The binder covered a mostly helical surface of archaeal ZapA, a cell division protein. The site joined the target's N-terminal helix to a helix near its C-terminus, with hydrophobic side chains in the middle and charged or polar ones around them. The binder was a nanobody, and both chains are numbered sequentially rather than by an antibody scheme.

Target sequence: MEIQIKMVSAASEVFNYKKKNPIAIHEEIFQHVSDHIKEQRIRDGHIKLAMIAAAGKAFEIANKNPDLSEKEQLKQFVDHIPEILASIEED

Starting nanobody: QVQLQESGGGLVQAGGSLRLSCAASGQTFSILVIGWFRQAPGKEREFVALIILISDTTYYADSVQGRFTISRDNAETTVYLQMNSLKPEDTAVYYCAADLRSYGSPGSNHVYWGQGTQVTVSS

Predicted structure:
């Protein structure tokens, strides 16, 4: 049950991708994270949903705060982990 | 490749304290995040705490917030879990786990786990 550390990894992937591709759109971000999930051979549906939701939140943070470093972006991201976990457990 | 070794477990009375260590070796500069998890007999492994190594940002499960503190040693890649105000329900095998930064580091695509250390809190 490594879901929280995989959420951090997905967010890091988004922050790094967005830094290299500042004008990346939503579709590009989710394709990148989807490719990352496949590379890591993640099969658990609950973990995949959490990583996708984490990617969405990371993208939102990066767009609202384009000047922040990855360190600062990840700091903001961890505050949202409970919200994300609650949202995927409703189904 | 990364290897993790937990230590510091033992028997302690309720209200007491223990400090666990997770010593990482190998390609440790690639580690993004280290977390602690625990598993009590007959229960699923559950999250306890994590630390993001580039920022020292921490995150805790609600059940341990305010009682446990995760930290690290700057000189070595060793992560600590300081456990205070221990309760019998904290009894479990505690595991550390690490995930690596993937950019610029081809190869491993899985979480690395230690072997675990037993913590027993008696009434």
């Amino acid at each position: 049950m490594e879901i929280q550390i995989k959420m951090v990894s997905a967010a890091s992937e988004v922050f790094n991708y967005k830094k290299k591709n500042p004008i990346a759109i939503h579709e590009e971000i989710f394709q990148h994270v989807s490719d990352h999930i496949k590379e890591q051979r993640i099969r658990d549906g609950h973990i995949k949903l959490a990583m996708i939701a984490a990617a969405g939140k990371a993208f939102e943070i990066a767009n609202k705060n384009p000047d922040l470093s990855e360190k600062e972006q990840l700091k903001q991201f961890v505050d949202h982990i409970p919200e994300i976990l609650a949202s995927i457990e409703e189904d | 490749q990364v290897q993790l070794q937990e230590s510091g477990g033992g028997l302690v009375q309720a209200g007491g304290s223990l400090r666990l260590s997770c010593a990482a070796s190998g390609q440790t500069f690639s580690i993004l995040v280290i977390g602690w998890f625990r598993q009590a007999p007959g229960k699923e492994r559950e999250f306890v705490a994590l630390i993001i190594l580039i920022s020292d940002t921490t995150y805790y499960a609600d059940s341990v917030q305010g009682r446990f503190t995760i930290s690290r040693d700057n000189a070595e890649t060793t992560v600590y879990l300081q456990m205070n105000s221990l309760k019998p329900e904290d009894t479990a095998v505690y595991y550390c786990a690490a995930d690596l930064r993937s950019y610029g580091s081809p190869g491993s695509n899985h979480v690395y786990w230690g072997q675990g250390t037993q913590v027993t809190v008696s009434s």

Every structure and outcome here was computed by a structure prediction model, and none was measured in the lab. Each variant was made from, and compared with, the best design up to that point, called the parent.

## Variant 1: T57V, V111I

In the binder, T57 of CDR2 lay against target K75 and V78, and V111 of CDR3 touched target E2. With both swapped, predicted affinity was lower, and the starting design remained the parent. V57 kept the same partners and I111 also reached target K6, while binder L32 lost target V8 and binder I54 lost target E70. These small shifts did not clearly explain the decline.

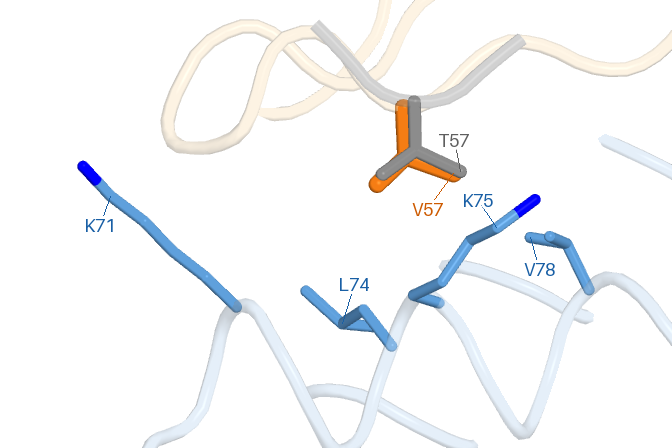
The T57V swap beside target K71, L74, K75 and V78, with the old side chain gray, the new one orange and target residues blue. Throughout, dashed lines are the polar contacts of just the one model drawn; the description keeps to bonds found in a majority of the models.

## Variant 2: L32T, T57W, D99L, Y103K

Binder L32 in CDR1 rested on target V8, S9 and S12, and T57 on target K75 and V78. In CDR3, D99 formed a salt bridge with target K6 and a hydrogen bond with S9, while Y103 touched target N16. The modelled interface deteriorated sharply, and the swaps were dropped. The binder could not be placed reliably. Leucine can make neither of the aspartate's polar bonds, a plausible cause, though any of the swaps could have contributed.

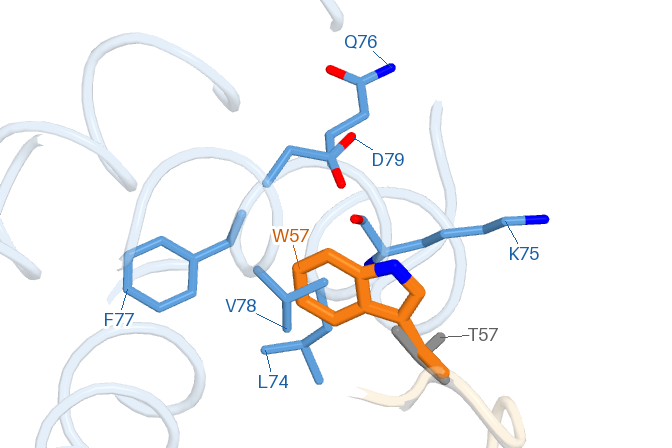
T57W near target L74, K75, V78 and D79, with the variant laid onto the parent's pose.

## Variant 3: V33L, I54M

Binder V33 in CDR1 sat against target I5 and V8, and I54 in CDR2 against target E70, K71 and L74. Predicted binding was much weaker, so the parent stayed. Both new residues kept those neighbors, and M54 added a backbone hydrogen bond to target K71. However, binder D99 lost its bond to target S9, and L32 left target V8. The longer side chains may have nudged the binder out of register with the N-terminal helix.

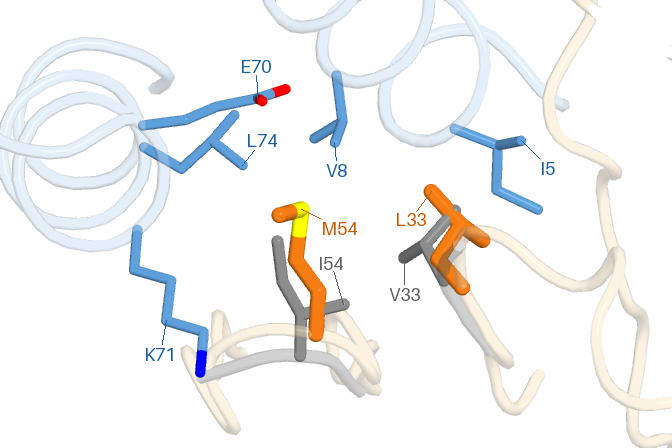
I54M and V33L with target I5, V8, E70, K71 and L74.

## Variant 4: L53I, I54A, T57V, N109P

In CDR2, L53 had no steady partner, I54 met target E70, K71 and L74, and T57 met target K75 and V78. N109 in CDR3 touched target E39 and Q40. The modelled interface improved, and this variant became the parent.

I53, A54 and P109 made no lasting contact, but V57 now also reached target L74, and binder L50 gained target V8. Binder L32 lost target V8, and V33 lost target I5. Valine suits the hydrophobic L74 and V78, yet the same swap appeared in variant 1, so it could not take the credit alone. Proline may have helped by stiffening CDR3.

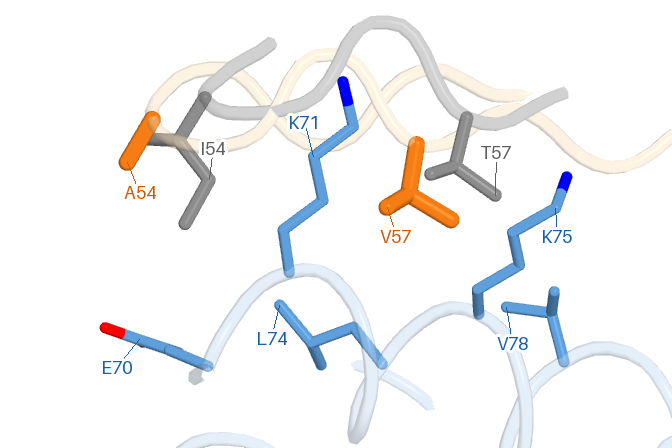
T57V and I54A beside target E70, K71, L74, K75 and V78.

## Variant 5: I34V, Y103S

Binder I34 in CDR1 had no steady target contact, and Y103 in CDR3 only grazed target K20. Predicted affinity was higher, and both swaps were carried forward. Neither smaller residue engaged the target consistently, so the contacts did not explain the gain.

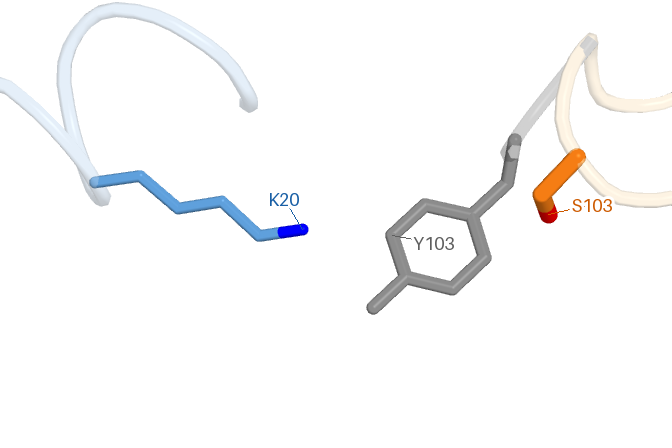
Y103S near target K20.

## Variant 6: L50N, P109G

L50 in CDR2 lay against target Q4 and V8, whereas P109 in CDR3 had no regular partner. This was a far poorer predicted binder and was set aside. No dependable pose emerged. Asparagine would bring a polar amide up to the hydrophobic V8, and glycine would loosen a loop that proline restrained. Either might have been responsible.

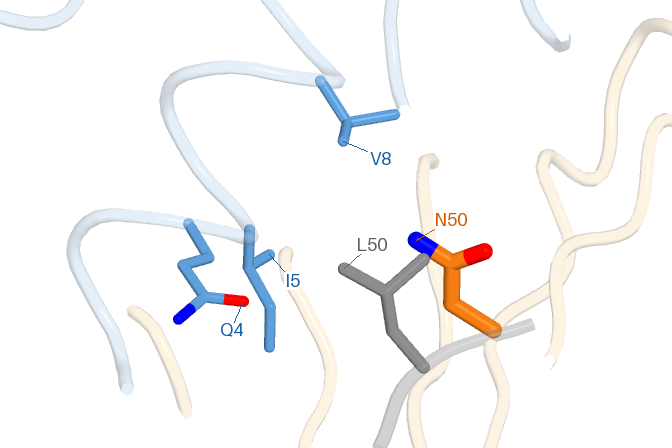
L50N with target Q4, I5 and V8.

## Variant 7: L50M, I52V, S55G, Y59L

These swaps all fell in CDR2. L50 touched target Q4 and V8, I52 spanned target V8 and L74, S55 met target K71, and Y59 covered target V78, I81 and P82. Predicted binding was weaker, and the parent was kept.

M50 held its contacts, but V52 and the unchanged V57 both lost target L74. G55 only brushed target K71, and L59 no longer reached target V78. Binder L32 and V33 regained target V8 and I5, respectively, which apparently did not offset the thinner coverage of the C-terminal helix.

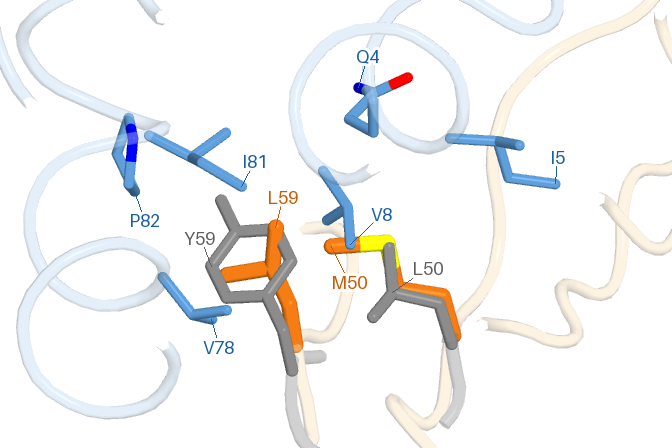
Y59L and L50M with target Q4, I5, V8, V78, I81 and P82.

## Variant 8: S108Y, P109Y

Neither S108 nor P109 in CDR3 had a steady hold on the target. The paired tyrosines were expected to reduce affinity greatly and were not retained. Y109 leaned on target H36 and Q40, while Y108 found no partner. The added contact did not account for the result, but losing proline or fitting in the bulky rings may have disturbed the loop.

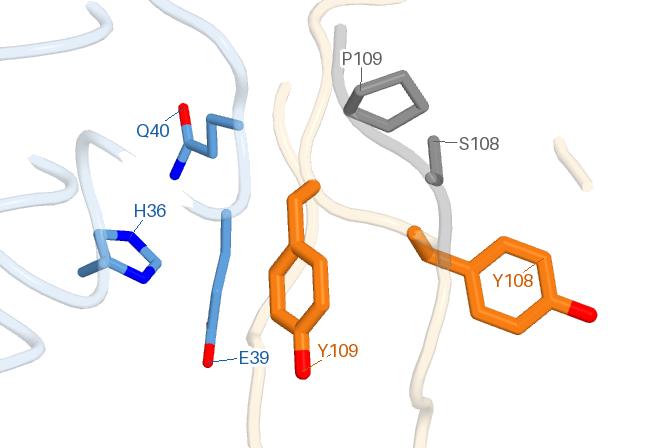
P109Y and S108Y near target H36, E39 and Q40, with the parent laid onto the new pose.

## Variant 9: Y59L, D99N

Binder Y59 covered target V78, I81 and P82. Binder D99 lay against target I5 and K6, with a salt bridge to K6 and a hydrogen bond to S9. Predicted affinity was much lower, leaving the parent in place.

L59 kept the tyrosine's partners, although binder V57 lost target L74. N99 retained only a hydrogen bond to target K6. Asparagine resembles aspartate in size but is neutral, so the lost charge pairing was a likely cause, though it was not separated from Y59L.

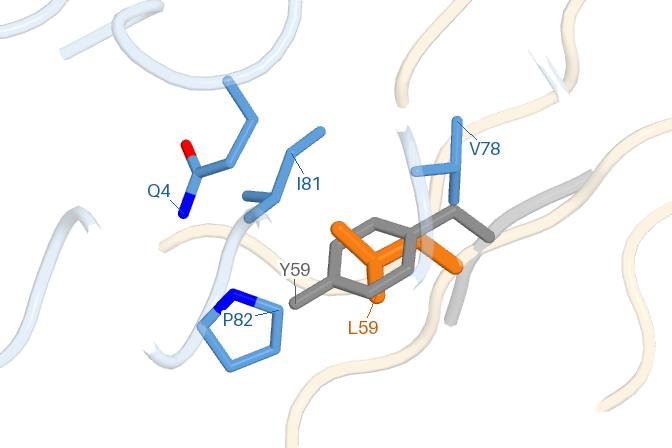
Y59L with target Q4, V78, I81 and P82.

## Variant 10: V57W, S108T, P109L, V111H

Binder V57 nestled against target L74, K75 and V78. In CDR3, V111 touched target E2, while S108 and P109 had no steady partners. The modelled interface deteriorated badly, and nothing was carried forward.

W57 touched only target V78, and binder L50 and Y59 lost target V8 and V78, respectively. T108 stayed unengaged, H111 added target K6, and L109 reached target S9, E13 and H36, with a backbone hydrogen bond to Q40. Tryptophan may have been too large for the valine's seat, with gains in CDR3 failing to compensate.

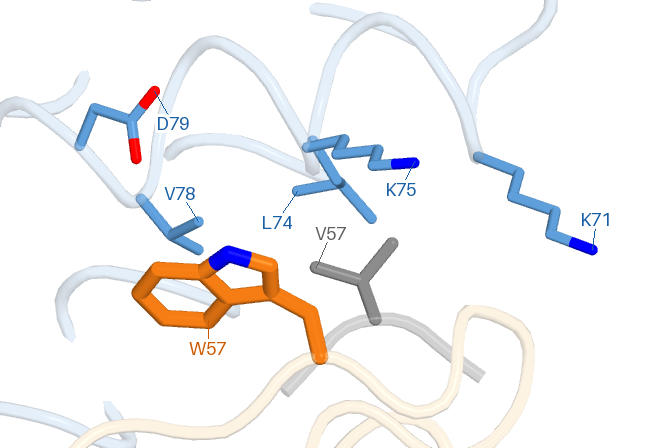
V57W beside target K71, L74, K75, V78 and D79.

## Variant 11: L32P, D99W, S102Y, P109Y

Binder L32 touched target S9 and S12, D99 bonded to target K6 and S9, and S102 hydrogen-bonded to target E13. P109 had no steady contact. Predicted binding was far weaker, and the parent stood. The model gave no trustworthy placement. Large aromatics at 99 and 102 probably disrupted the polar bonds along the N-terminal helix, and adding or removing proline could have reshaped the loops.

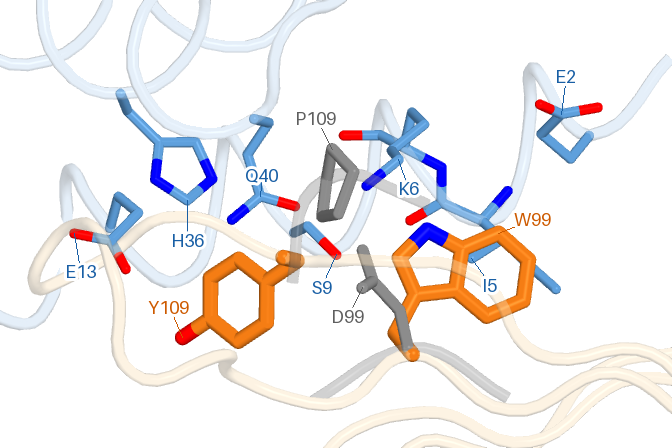
D99W and P109Y near target K6, S9, E13, H36 and Q40, with the variant laid onto the parent's pose.

## Variant 12: L50Q, P109L

Binder L50 rested on target Q4 and V8, and P109 made no consistent contact. The result was a much poorer predicted binder, which was discarded. Q50 kept target Q4 but lost V8, and L109 touched target R41. As with asparagine, a polar side chain at 50 seemed ill suited to V8, although the proline was again replaced at the same time.

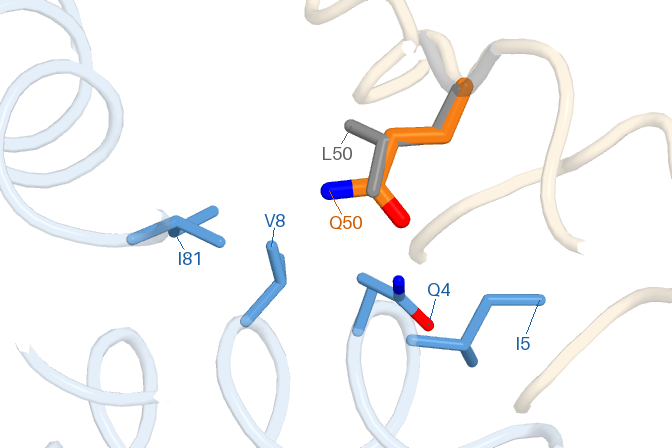
L50Q with target Q4, I5, V8 and I81.

## Variant 13: L50V, V111T

Binder L50 contacted target Q4 and V8, and V111 contacted target E2. Predicted affinity was far lower, so the parent was unchanged. V50 made only glancing contact with target I5 and V8, and binder V33 traded target V8 for I5. T111 hydrogen-bonded to target K6, and binder S102 gained bonds to target E13 and E39. Valine was probably too short to fill the leucine's space, and the new polar bonds did not rescue the design.

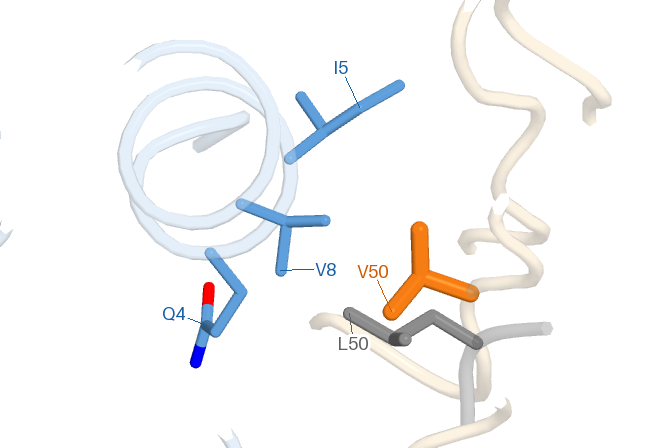
L50V with target Q4, I5 and V8.

## Variant 14: A54D, R101K

Neither A54 in CDR2 nor R101 in CDR3 touched the target steadily. Together the swaps were expected to enhance affinity, and this variant became the parent. D54 and K101 also lacked steady partners. Instead, binder H110 settled against target E2, hydrogen-bonded to it, and formed a backbone hydrogen bond with target K6. The benefit was probably indirect, perhaps through a repositioned CDR3, and could not be assigned to either swap.

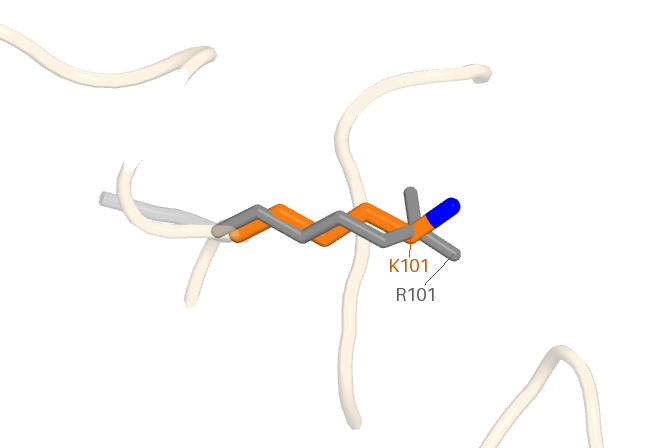
R101K, with no target residue close enough to be drawn.

## Variant 15: S55R, Y59W

In CDR2, S55 met target K71, and Y59 covered target V78, I81 and P82. The modelled interface deteriorated markedly, and both swaps were dropped.

R55 formed a salt bridge with target E70 and touched K71 and L74, but came close to the positive target K19. W59 kept the tyrosine's partners, added target Q4 and hydrogen-bonded to the backbone of target V78. Binder H110 lost its backbone bond to target K6. Charge repulsion or extra bulk may have outweighed the new contacts.

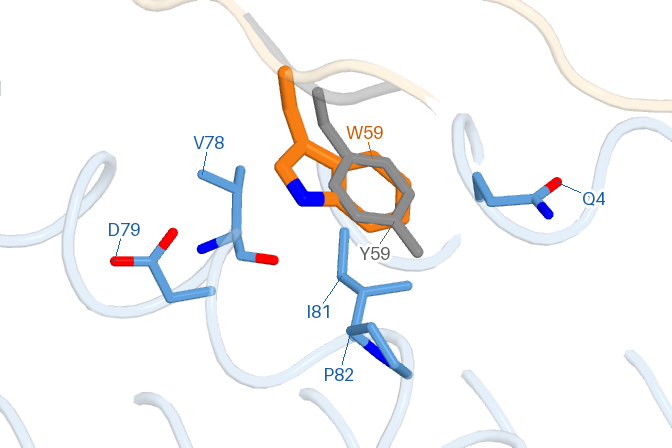
Y59W with target Q4, V78, D79, I81 and P82.

## Variant 16: L32V, Y59R

Binder L32 lay along target S9 and S12, and Y59 over target V78, I81 and P82. Predicted binding was much weaker, and the parent was retained. V32 merely skimmed target S12, and binder H110 lost its packing against target E2. R59 kept the tyrosine's neighbors and hydrogen-bonded to target Q4. The shorter reach at 32 and a charge over a hydrophobic patch were both plausible costs.

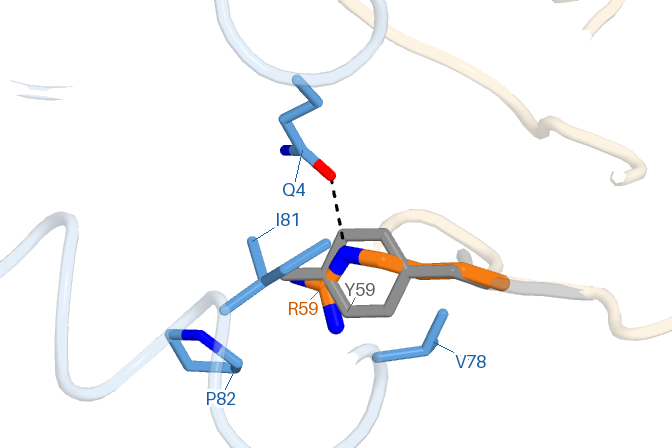
Y59R with target Q4, V78, I81 and P82.

## The resulting design

Variant 14 was the best overall, carrying I34V, L53I, I54D, T57V, R101K, Y103S and N109P. Its predicted affinity was much higher than the starting design's, and its interface was modelled with confidence. Of the changed residues, only V57 contacted the target steadily.

Final nanobody: QVQLQESGGGLVQAGGSLRLSCAASGQTFSILVVGWFRQAPGKEREFVALIIIDSDVTYYADSVQGRFTISRDNAETTVYLQMNSLKPEDTAVYYCAADLKSSGSPGSPHVYWGQGTQVTVSS

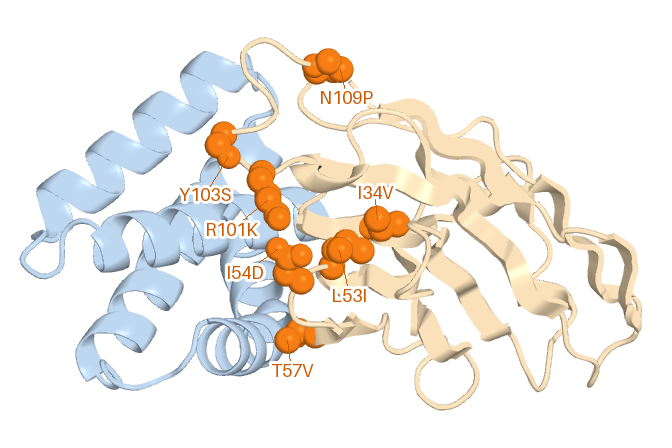
The whole final complex, with the target pale blue, the binder pale orange and side chains that differ from the start as orange spheres.

## What the predictions favored

Swaps were always made in groups, so these preferences were inferred from patterns across variants.

The predictions favored close-fitting hydrophobic side chains across the two helices. Binder V33, L50 and I52 gathered around target V8, I52 and V57 covered target L74, and Y59 lay over target V78, I81 and P82. Binder L32 rested on target S9 and S12, while framework F37 and F47 covered the target's N-terminal end. Every variant replacing L32, L50 or Y59 was a poorer predicted binder.

Along the polar side of the N-terminal helix, they favored a negative charge at binder 99 to pair with target K6 and bond to S9. Binder S102 supplied a hydrogen bond to target E13, and H110 bonded to target E2 and K6. Proline at 109 was preferred despite lacking a steady contact, possibly for loop shape.

The choices to avoid were a neutral residue at binder 99, polar or shorter side chains at 50, tryptophan at 57, and arginine at 55 near the target's lysines. Bulkier residues that added contacts at the rim repeatedly came with weaker predicted binding, whereas the gains came with swaps that mostly left the central contacts in place and altered residues around them.